# A nanobody against a LuxR-type domain from Nitrospira

The target was a Nitrospira sp. protein containing a LuxR-type helix-turn-helix domain. The site comprised helical surfaces and adjoining loops, where leucines lay among charged and polar side chains. All structures and outcomes described here were computed, and none was tested in the laboratory.

Target sequence: MGSRITGRERVFRLGPQPTLTLRERLILDGLWSGKSTNQIAEQLGLSLNSIKAVRHRLLRKYQASNAAQLVRAALAHGDLTVV

Starting nanobody: QVQLVESGGGLVQAGGSLRLSCAVSGRNFRRYVMGWFRQAPGKEREFVAGIIWVFGSTYVADSAKGRFTISRDNAKNSVYLQMDSLKPEDTALYYCAAISPRNDSLYYDKSGYNYWGQGTQVTVSS

Computed backbone of the complex, before any changes:
């Protein structure tokens, strides 16, 4: 199912808007900032296993298979913004 | 463990601007997410804006989007809320708050925040 554009407006077809926990938010923004999971763990003082678990939850919430798809989906939902 | 002191509140005319400051101290506070909340008389304390200190990423509530900007200054250990185009409905007690990344609450949920300042009053006259 592709993007739908109606008349005078552009509307992207999106799946359900996920609700993010704090850790999910932190991991998403860290990835968007170009950080590896190791770097995110180190900067936030969290275990690497915790980061990996949260990343897996994020992938499921956005129906994404990898970090690139995750970031694209989050941008489309408005959960990340281009600066 | 983390201590927060707000300043910069006051009386301002509608359409005006005000900058709130939050001086932050304590152990490892830069690992925290910082937030501004506000509470108008008779209303629940609500999220206004937040910043992830280490990444610089920011969030602003829909009611303040386009008008309020949150930032931090690593040299001054401070978080700021720049409020522009103020409206009478922005009148509230504004709180600086901090939440640990070890807490898995929602970033806009006041019940998850571990540390709070005493608040600074903002009054917007029409």
């Amino acid at each position: 199912m592709g993007s739908r554009i109606t008349g005078r407006e552009r509307v992207f077809r999106l799946g359900p808007q996920p609700t993010l926990t704090l850790r999910e938010r932190l991991i998403l923004d860290g990835l968007w900032s170009g950080k590896s999971t190791n770097q995110i763990a180190e900067q936030l003082g969290l275990s690497l296993n915790s980061i990996k678990a949260v990343r897996h939850r994020l992938l499921r919430k956005y129906q994404a298979s990898n970090a690139a798809q995750l970031v694209r989906a989050a941008l489309a939902h408005g959960d990340l913004t281009v600066v | 463990q983390v201590q927060l002191v707000e300043s910069g509140g006051g009386l301002v005319q509608a359409g005006g601007s005000l900058r709130l400051s939050c001086a932050v101290s304590g152990r490892n506070f830069r690992r925290y997410v910082m937030g501004w909340f506000r509470q108008a008389p008779g209303k629940e304390r609500e999220f206004v804006a937040g910043i992830i200190w280490v990444f610089g990423s920011t969030y602003v509530a829909d009611s303040a989007k386009g008008r309020f900007t949150i930032s931090r200054d690593n040299a001054k250990n401070s978080v700021y809320l720049q409020m522009d185009s103020l409206k009478p409905e922005d009148t509230a007690l504004y709180y600086c708050a901090a939440i640990s990344p070890r807490n898995d609450s929602l970033y806009y949920d006041k019940s998850g925040y571990n540390y709070w300042g005493q608040g600074t009053q903002v009054t917007v006259s029409s």

Residues are numbered sequentially along each chain, without an antibody scheme. In the starting model, the nanobody's CDR1 loop touched target L22, L26, L44 and G45. CDR2 lay around target D29 and reached across to I40, Q43 and L44, while CDR3 followed the target from T19 to R25 and also met L44, G45 and R57. Each candidate carried one or more swaps in the working design, meaning the best nanobody up to that point.

## CDR2 and CDR3 across the target's helices

The first candidate, F55L/D104K, was predicted to destabilize the complex. Binder F55 had rested against target D29, G30, K35, I40 and L44, while binder D104 had formed hydrogen bonds to target T21 and the R23 backbone and a salt bridge to R57. The candidate could not be placed reliably, so its contacts were unknown. A lysine facing arginines and a smaller side chain at 55 were both plausible costs.

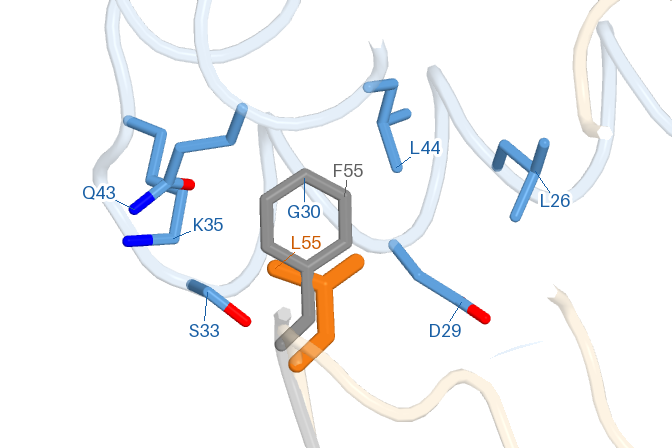
F55L near target L26, D29, K35 and L44, with the old side chain gray, the new one orange and target residues blue. Each close-up shows one of several predicted models, with close polar atoms joined by dashes; some don't hold up in repeat predictions, and the text doesn't count them.

F29I/F55W left predicted stability about where it was, and the starting nanobody remained the working design. Binder position 29 had no lasting contact with either side chain. The tryptophan at 55 kept target G30, K35, I40 and L44, exchanged D29 for L26, and made a hydrogen bond to Q43. Binder P101 gained packing against target L26 and L46, and binder D104 a salt bridge to R23. Losses may have offset these gains: binder I52 and S57 left target D29, and P101 lost its backbone hydrogen bond to R23.

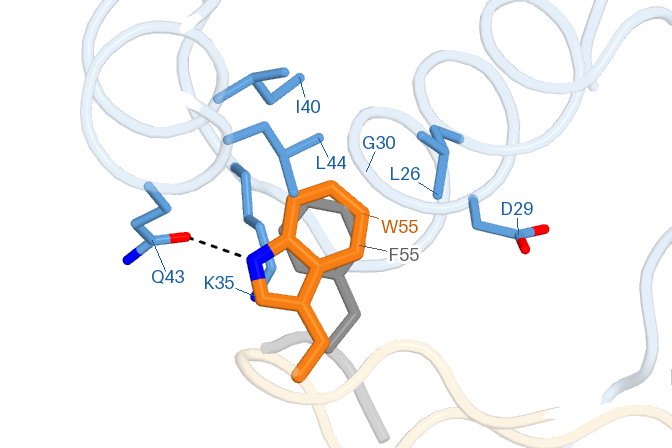
F55W among target L26, G30, K35, I40, Q43 and L44.

P101Y, made alone, was predicted to destabilize the complex and was dropped. The binder's proline had lain against target L44, with its backbone hydrogen-bonded to R23. With tyrosine, no dependable binding arrangement emerged. Proline is compact and restricts the backbone, so the swap may have crowded the site or loosened the shape of CDR3.

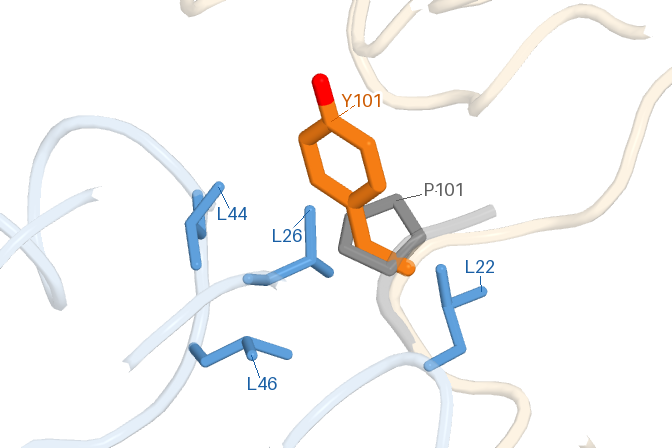
P101Y beside target L22, L26, L44 and L46.

With D104E, the modelled complex was about as stable as before, and the swap was not kept. The longer glutamate gave up the aspartate's hydrogen bonds to target T21 and the R23 backbone, along with the salt bridge to R57. It stayed against R23 and paired with that arginine instead. A new partner for the negative charge may have compensated for the lost bonds.

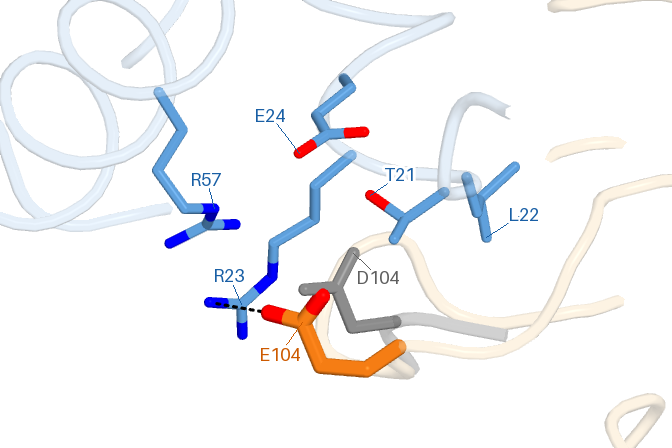
D104E with target T21, R23, E24 and R57.

## The flanks at target D29 and T19

S57V had no clear effect on predicted stability and was set aside. Valine touched target D29, as serine had. Farther away, binder P101 and R102 lost their backbone hydrogen bonds to target R23, while binder D104 traded packing against that arginine for a salt bridge. Position 57 apparently could do without its hydroxyl group.

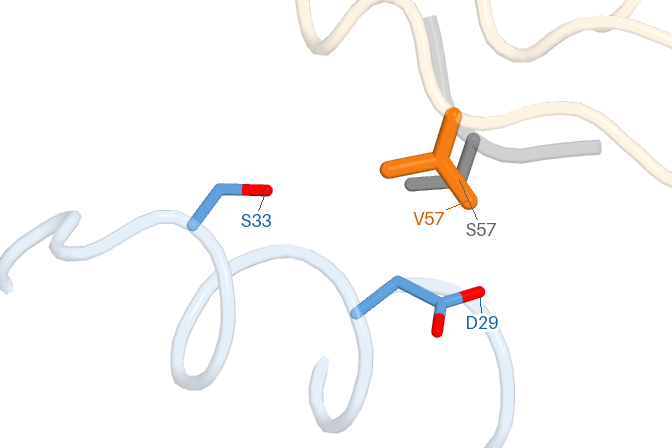
S57V next to target D29 and S33.

L106K/Y107F was predicted neither to stabilize nor to destabilize the complex, so the working design stood. The binder's lysine kept the leucine's contact with target T19 and also reached L20, and phenylalanine lay against target R25 just as tyrosine had. Binder S57 gained a hydrogen bond to target D29. Lysine's long hydrocarbon stem may have stood in for leucine.

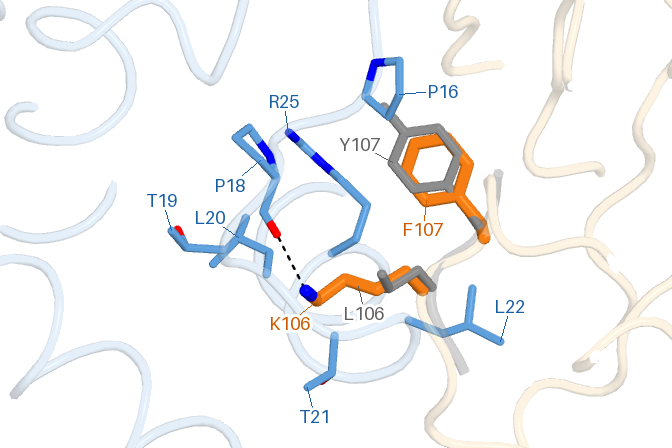
L106K/Y107F along target T19, L20, L22 and R25.

The prediction for F55E/R102F was a destabilized complex, and the candidate was discarded. It found no trustworthy position on the target. Glutamate would have put a negative charge where the binder's ring had met target D29, I40 and L44, probably a poor match for an acid and hydrophobic side chains. Binder R102 had hydrogen-bonded to target R23 and the G45 backbone, so its replacement could also have contributed.

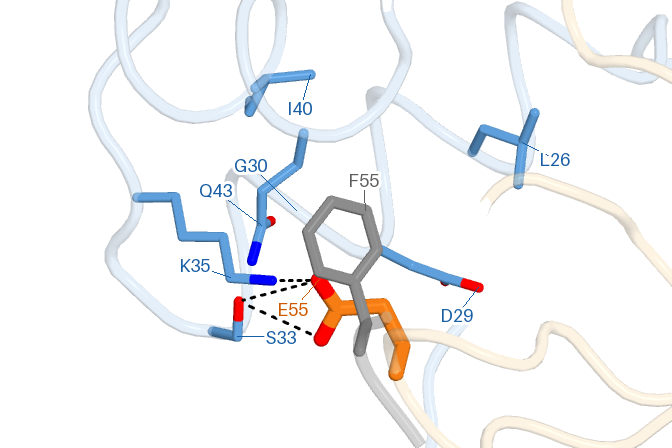
F55E among target L26, D29, G30, K35 and I40.

S105V/L106F made little difference to computed stability and was not carried forward. Binder position 105 kept its hydrogen bond to target L22, which joined backbone to backbone and did not involve the serine hydroxyl. Phenylalanine at 106 extended the contact with target T19 to L20 and T21, but binder Y107 came away from target R25. The gain and the loss may have balanced.

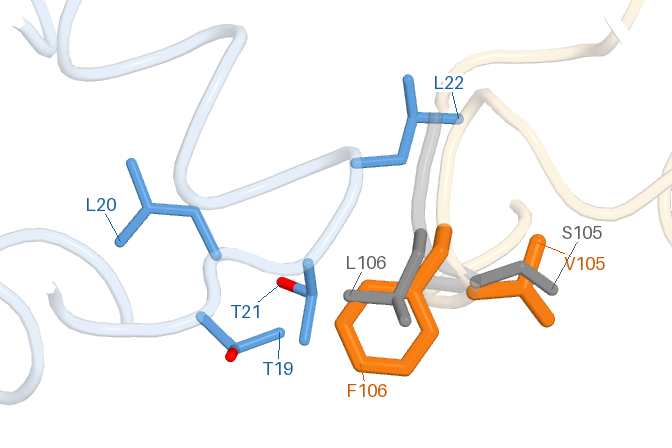
S105V/L106F beside target T19, L20, T21 and L22.

## The CDR2 face and the CDR3 loop

S57E/Y108L was expected to destabilize the complex, and neither swap was kept. Where the binder's serine had sat against target D29, glutamate only grazed it, as might be expected of like charges. Binder Y108 had scarcely reached target T19, whereas its leucine replacement met target I5, and binder Y107 gained contact with target L22. Repulsion at 57 may have outweighed the new packing, although a cost from losing Y108 could not be excluded.

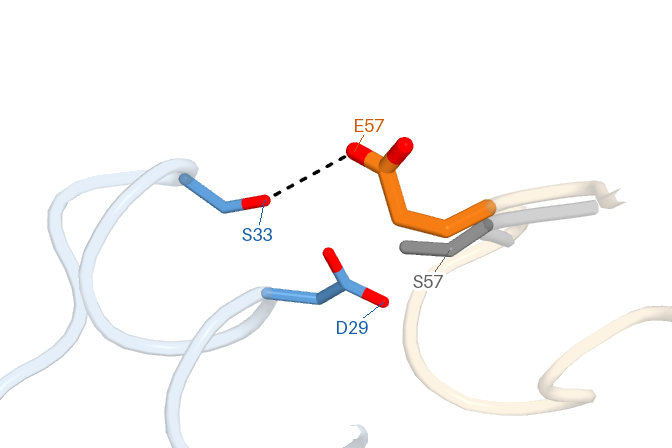
S57E near target D29 and S33.

For F55Q/Y108M, the model pointed to a destabilized complex, leaving the working design unchanged. Glutamine retained only target D29 from the phenylalanine's contacts, abandoning G30, K35, I40 and L44. Binder S57 also lost target D29, and methionine at 108 found no regular partner. The uncovered hydrophobic patch offered a likely explanation, though the two swaps were not tested apart.

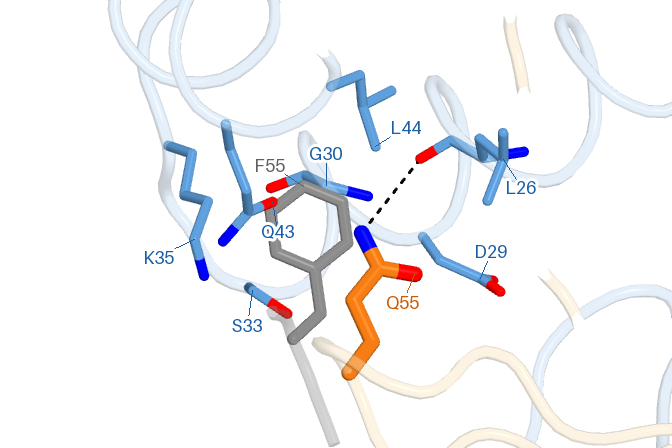
F55Q with target L26, D29, G30, K35 and L44.

S57N/P101M was predicted to destabilize the complex severely and was rejected. Binder S57 had touched target D29, and binder P101 had engaged R23 and L44, but the new model was too uncertain to show what replaced those contacts. As with P101Y, the result suggested that the loop benefited from proline. The asparagine's share in the loss remained unknown.

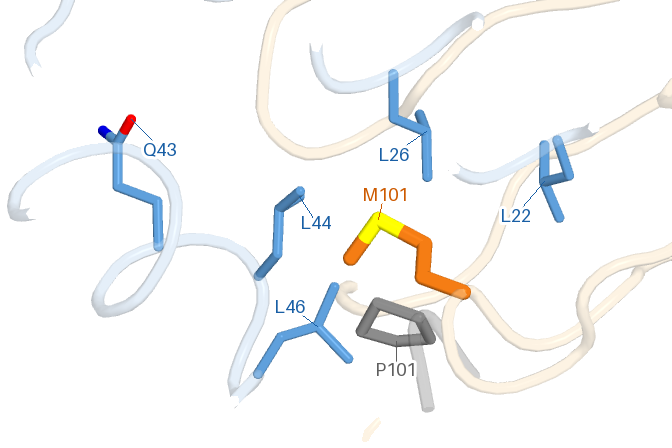
P101M near target L22, L26, L44 and L46.

## The target's T19 to T21 loop and L26 patch

L106F on its own was predicted to stabilize the complex, and this candidate became the working design. Leucine had touched target T19, while the phenylalanine lay against L20 and T21. Binder Y59 also gained a hydrogen bond to target R25. The broad ring probably covered this loop more effectively. Since S105V/L106F had been neutral, the valine seemed to have masked the benefit.

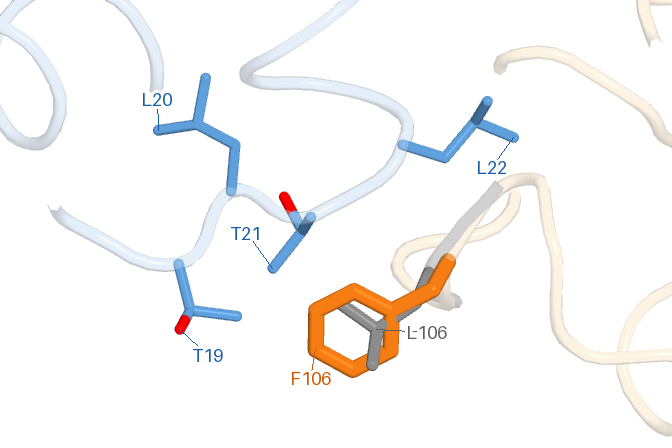
L106F against target T19, L20, T21 and L22.

Added to that design, F55W/P101Y was predicted to destabilize the complex and was not retained. Binder F55 had by then been touching only target D29, G30 and K35. Tryptophan left D29, added L26, I40 and L44, and hydrogen-bonded to Q43. Tyrosine at 101 met target L26 and L44 but lacked the proline's backbone bond to R23. Binder R31 also lost target L44 and G45, and binder S57 lost D29. Given its earlier result alone, P101Y was the likelier cause.

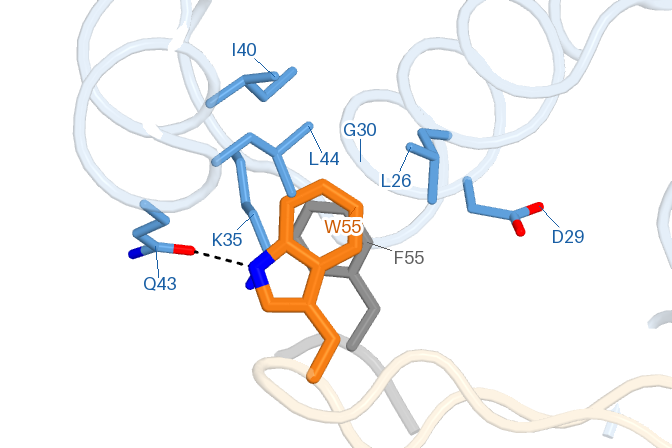
F55W beside target L26, D29, K35, I40, Q43 and L44.

I52V/F55W stabilized the complex in the prediction, and both swaps joined L106F in the working design. Tryptophan again spanned target L26, G30, K35, I40 and L44 and bonded to Q43, as its ring NH allows. Valine at 52 kept the isoleucine's contact with target L26 but not D29. Binder P101 gained target L26, while binder S57 lost D29 and Y59 lost its hydrogen bond to R25. The shorter valine may have made room for the larger ring, but neither swap was tried alone.

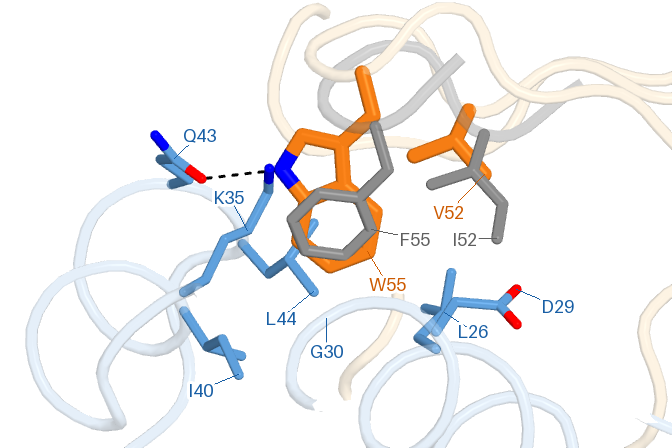
I52V/F55W among target L26, D29, K35, I40, Q43 and L44.

## CDR3 beside target L22

S100K/Y107T was predicted to destabilize the complex, so the working design stayed as it was. In that design, binder S100 and Y107 only brushed target L22, and their replacements did the same. Binder R102 lost its hydrogen bond to the backbone of target G45. The direct contacts did not explain the outcome, which may have reflected a shift in CDR3.

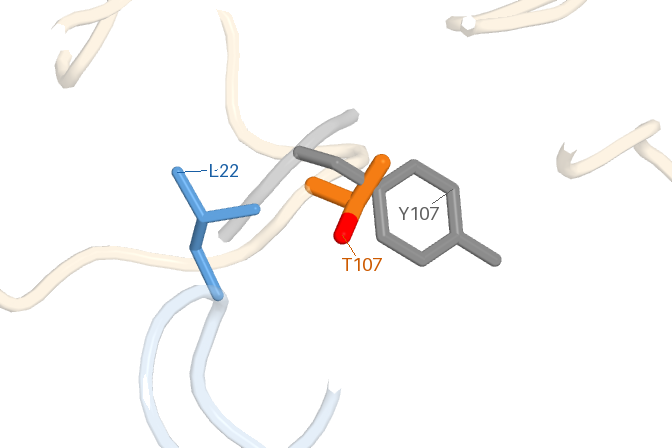
Y107T next to target L22.

S100N/Y107L was predicted to stabilize the complex and was adopted. Asparagine at 100 remained at the fringe of target L22, whereas leucine at 107 settled against it as the tyrosine had not. Binder D104 also gained a hydrogen bond to the backbone of target R23. Close packing between the leucines was a reasonable explanation, although the asparagine might have helped to shape the loop.

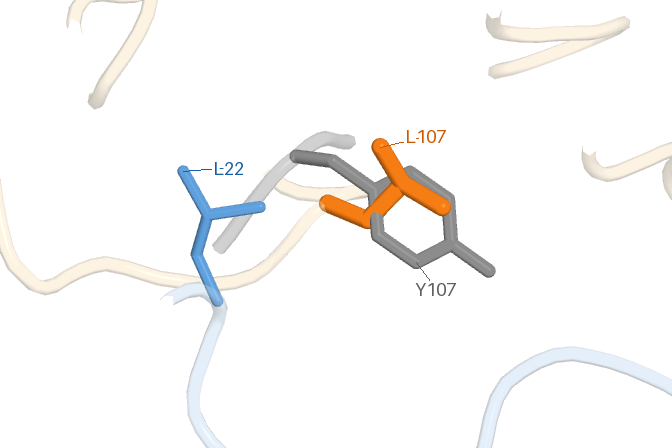
Y107L next to target L22.

## The interface as a whole

The best design combined I52V/F55W/S100N/L106F/Y107L. Its complex was predicted to be far more stable than the starting one, and its interface was modelled with confidence.

Final nanobody: QVQLVESGGGLVQAGGSLRLSCAVSGRNFRRYVMGWFRQAPGKEREFVAGIVWVWGSTYVADSAKGRFTISRDNAKNSVYLQMDSLKPEDTALYYCAAINPRNDSFLYDKSGYNYWGQGTQVTVSS

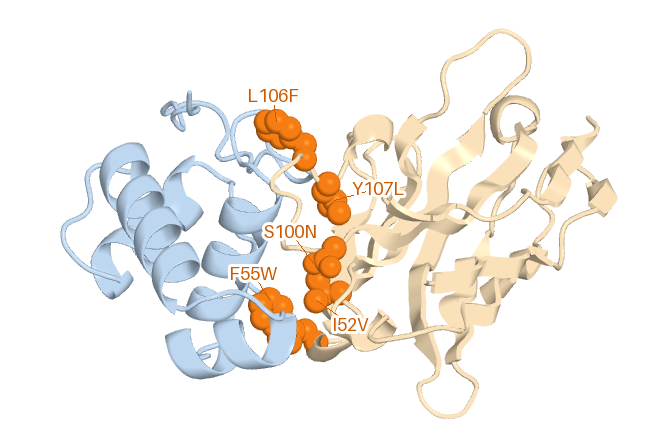
The final complex, with the target pale blue, the binder pale orange and side chains that differ from the start as orange spheres.

The predictions favored a large aromatic side chain at binder position 55, over the target patch formed by L26, G30, K35, I40 and L44. Tryptophan also bonded to target Q43, though it accompanied a gain only when paired with valine at 52. Phenylalanine at binder 106 suited the target's T19 to T21 loop, and leucine at 107, introduced with asparagine at 100, suited target L22.

They also favored keeping proline at binder 101 and an acidic residue at 104, near target R23 and R57. Hydrogen bonds from binder Y59 to target D29, from binder R102 to target R23 and G45, and from the binder's 105 backbone to target L22 were present in both the starting and final models.

The clearest thing to avoid was a bulky replacement for the binder's proline at 101. Leucine, glutamate or glutamine at 55, lysine at 104, glutamate at 57 and S100K/Y107T also appeared in candidates predicted to be less stable, as did replacements for R102 and Y108, although all came from paired swaps. Overall, the predictions favored a binder that covered the target's leucines with well-fitted hydrophobic side chains and kept like charges away from its aspartate and arginines.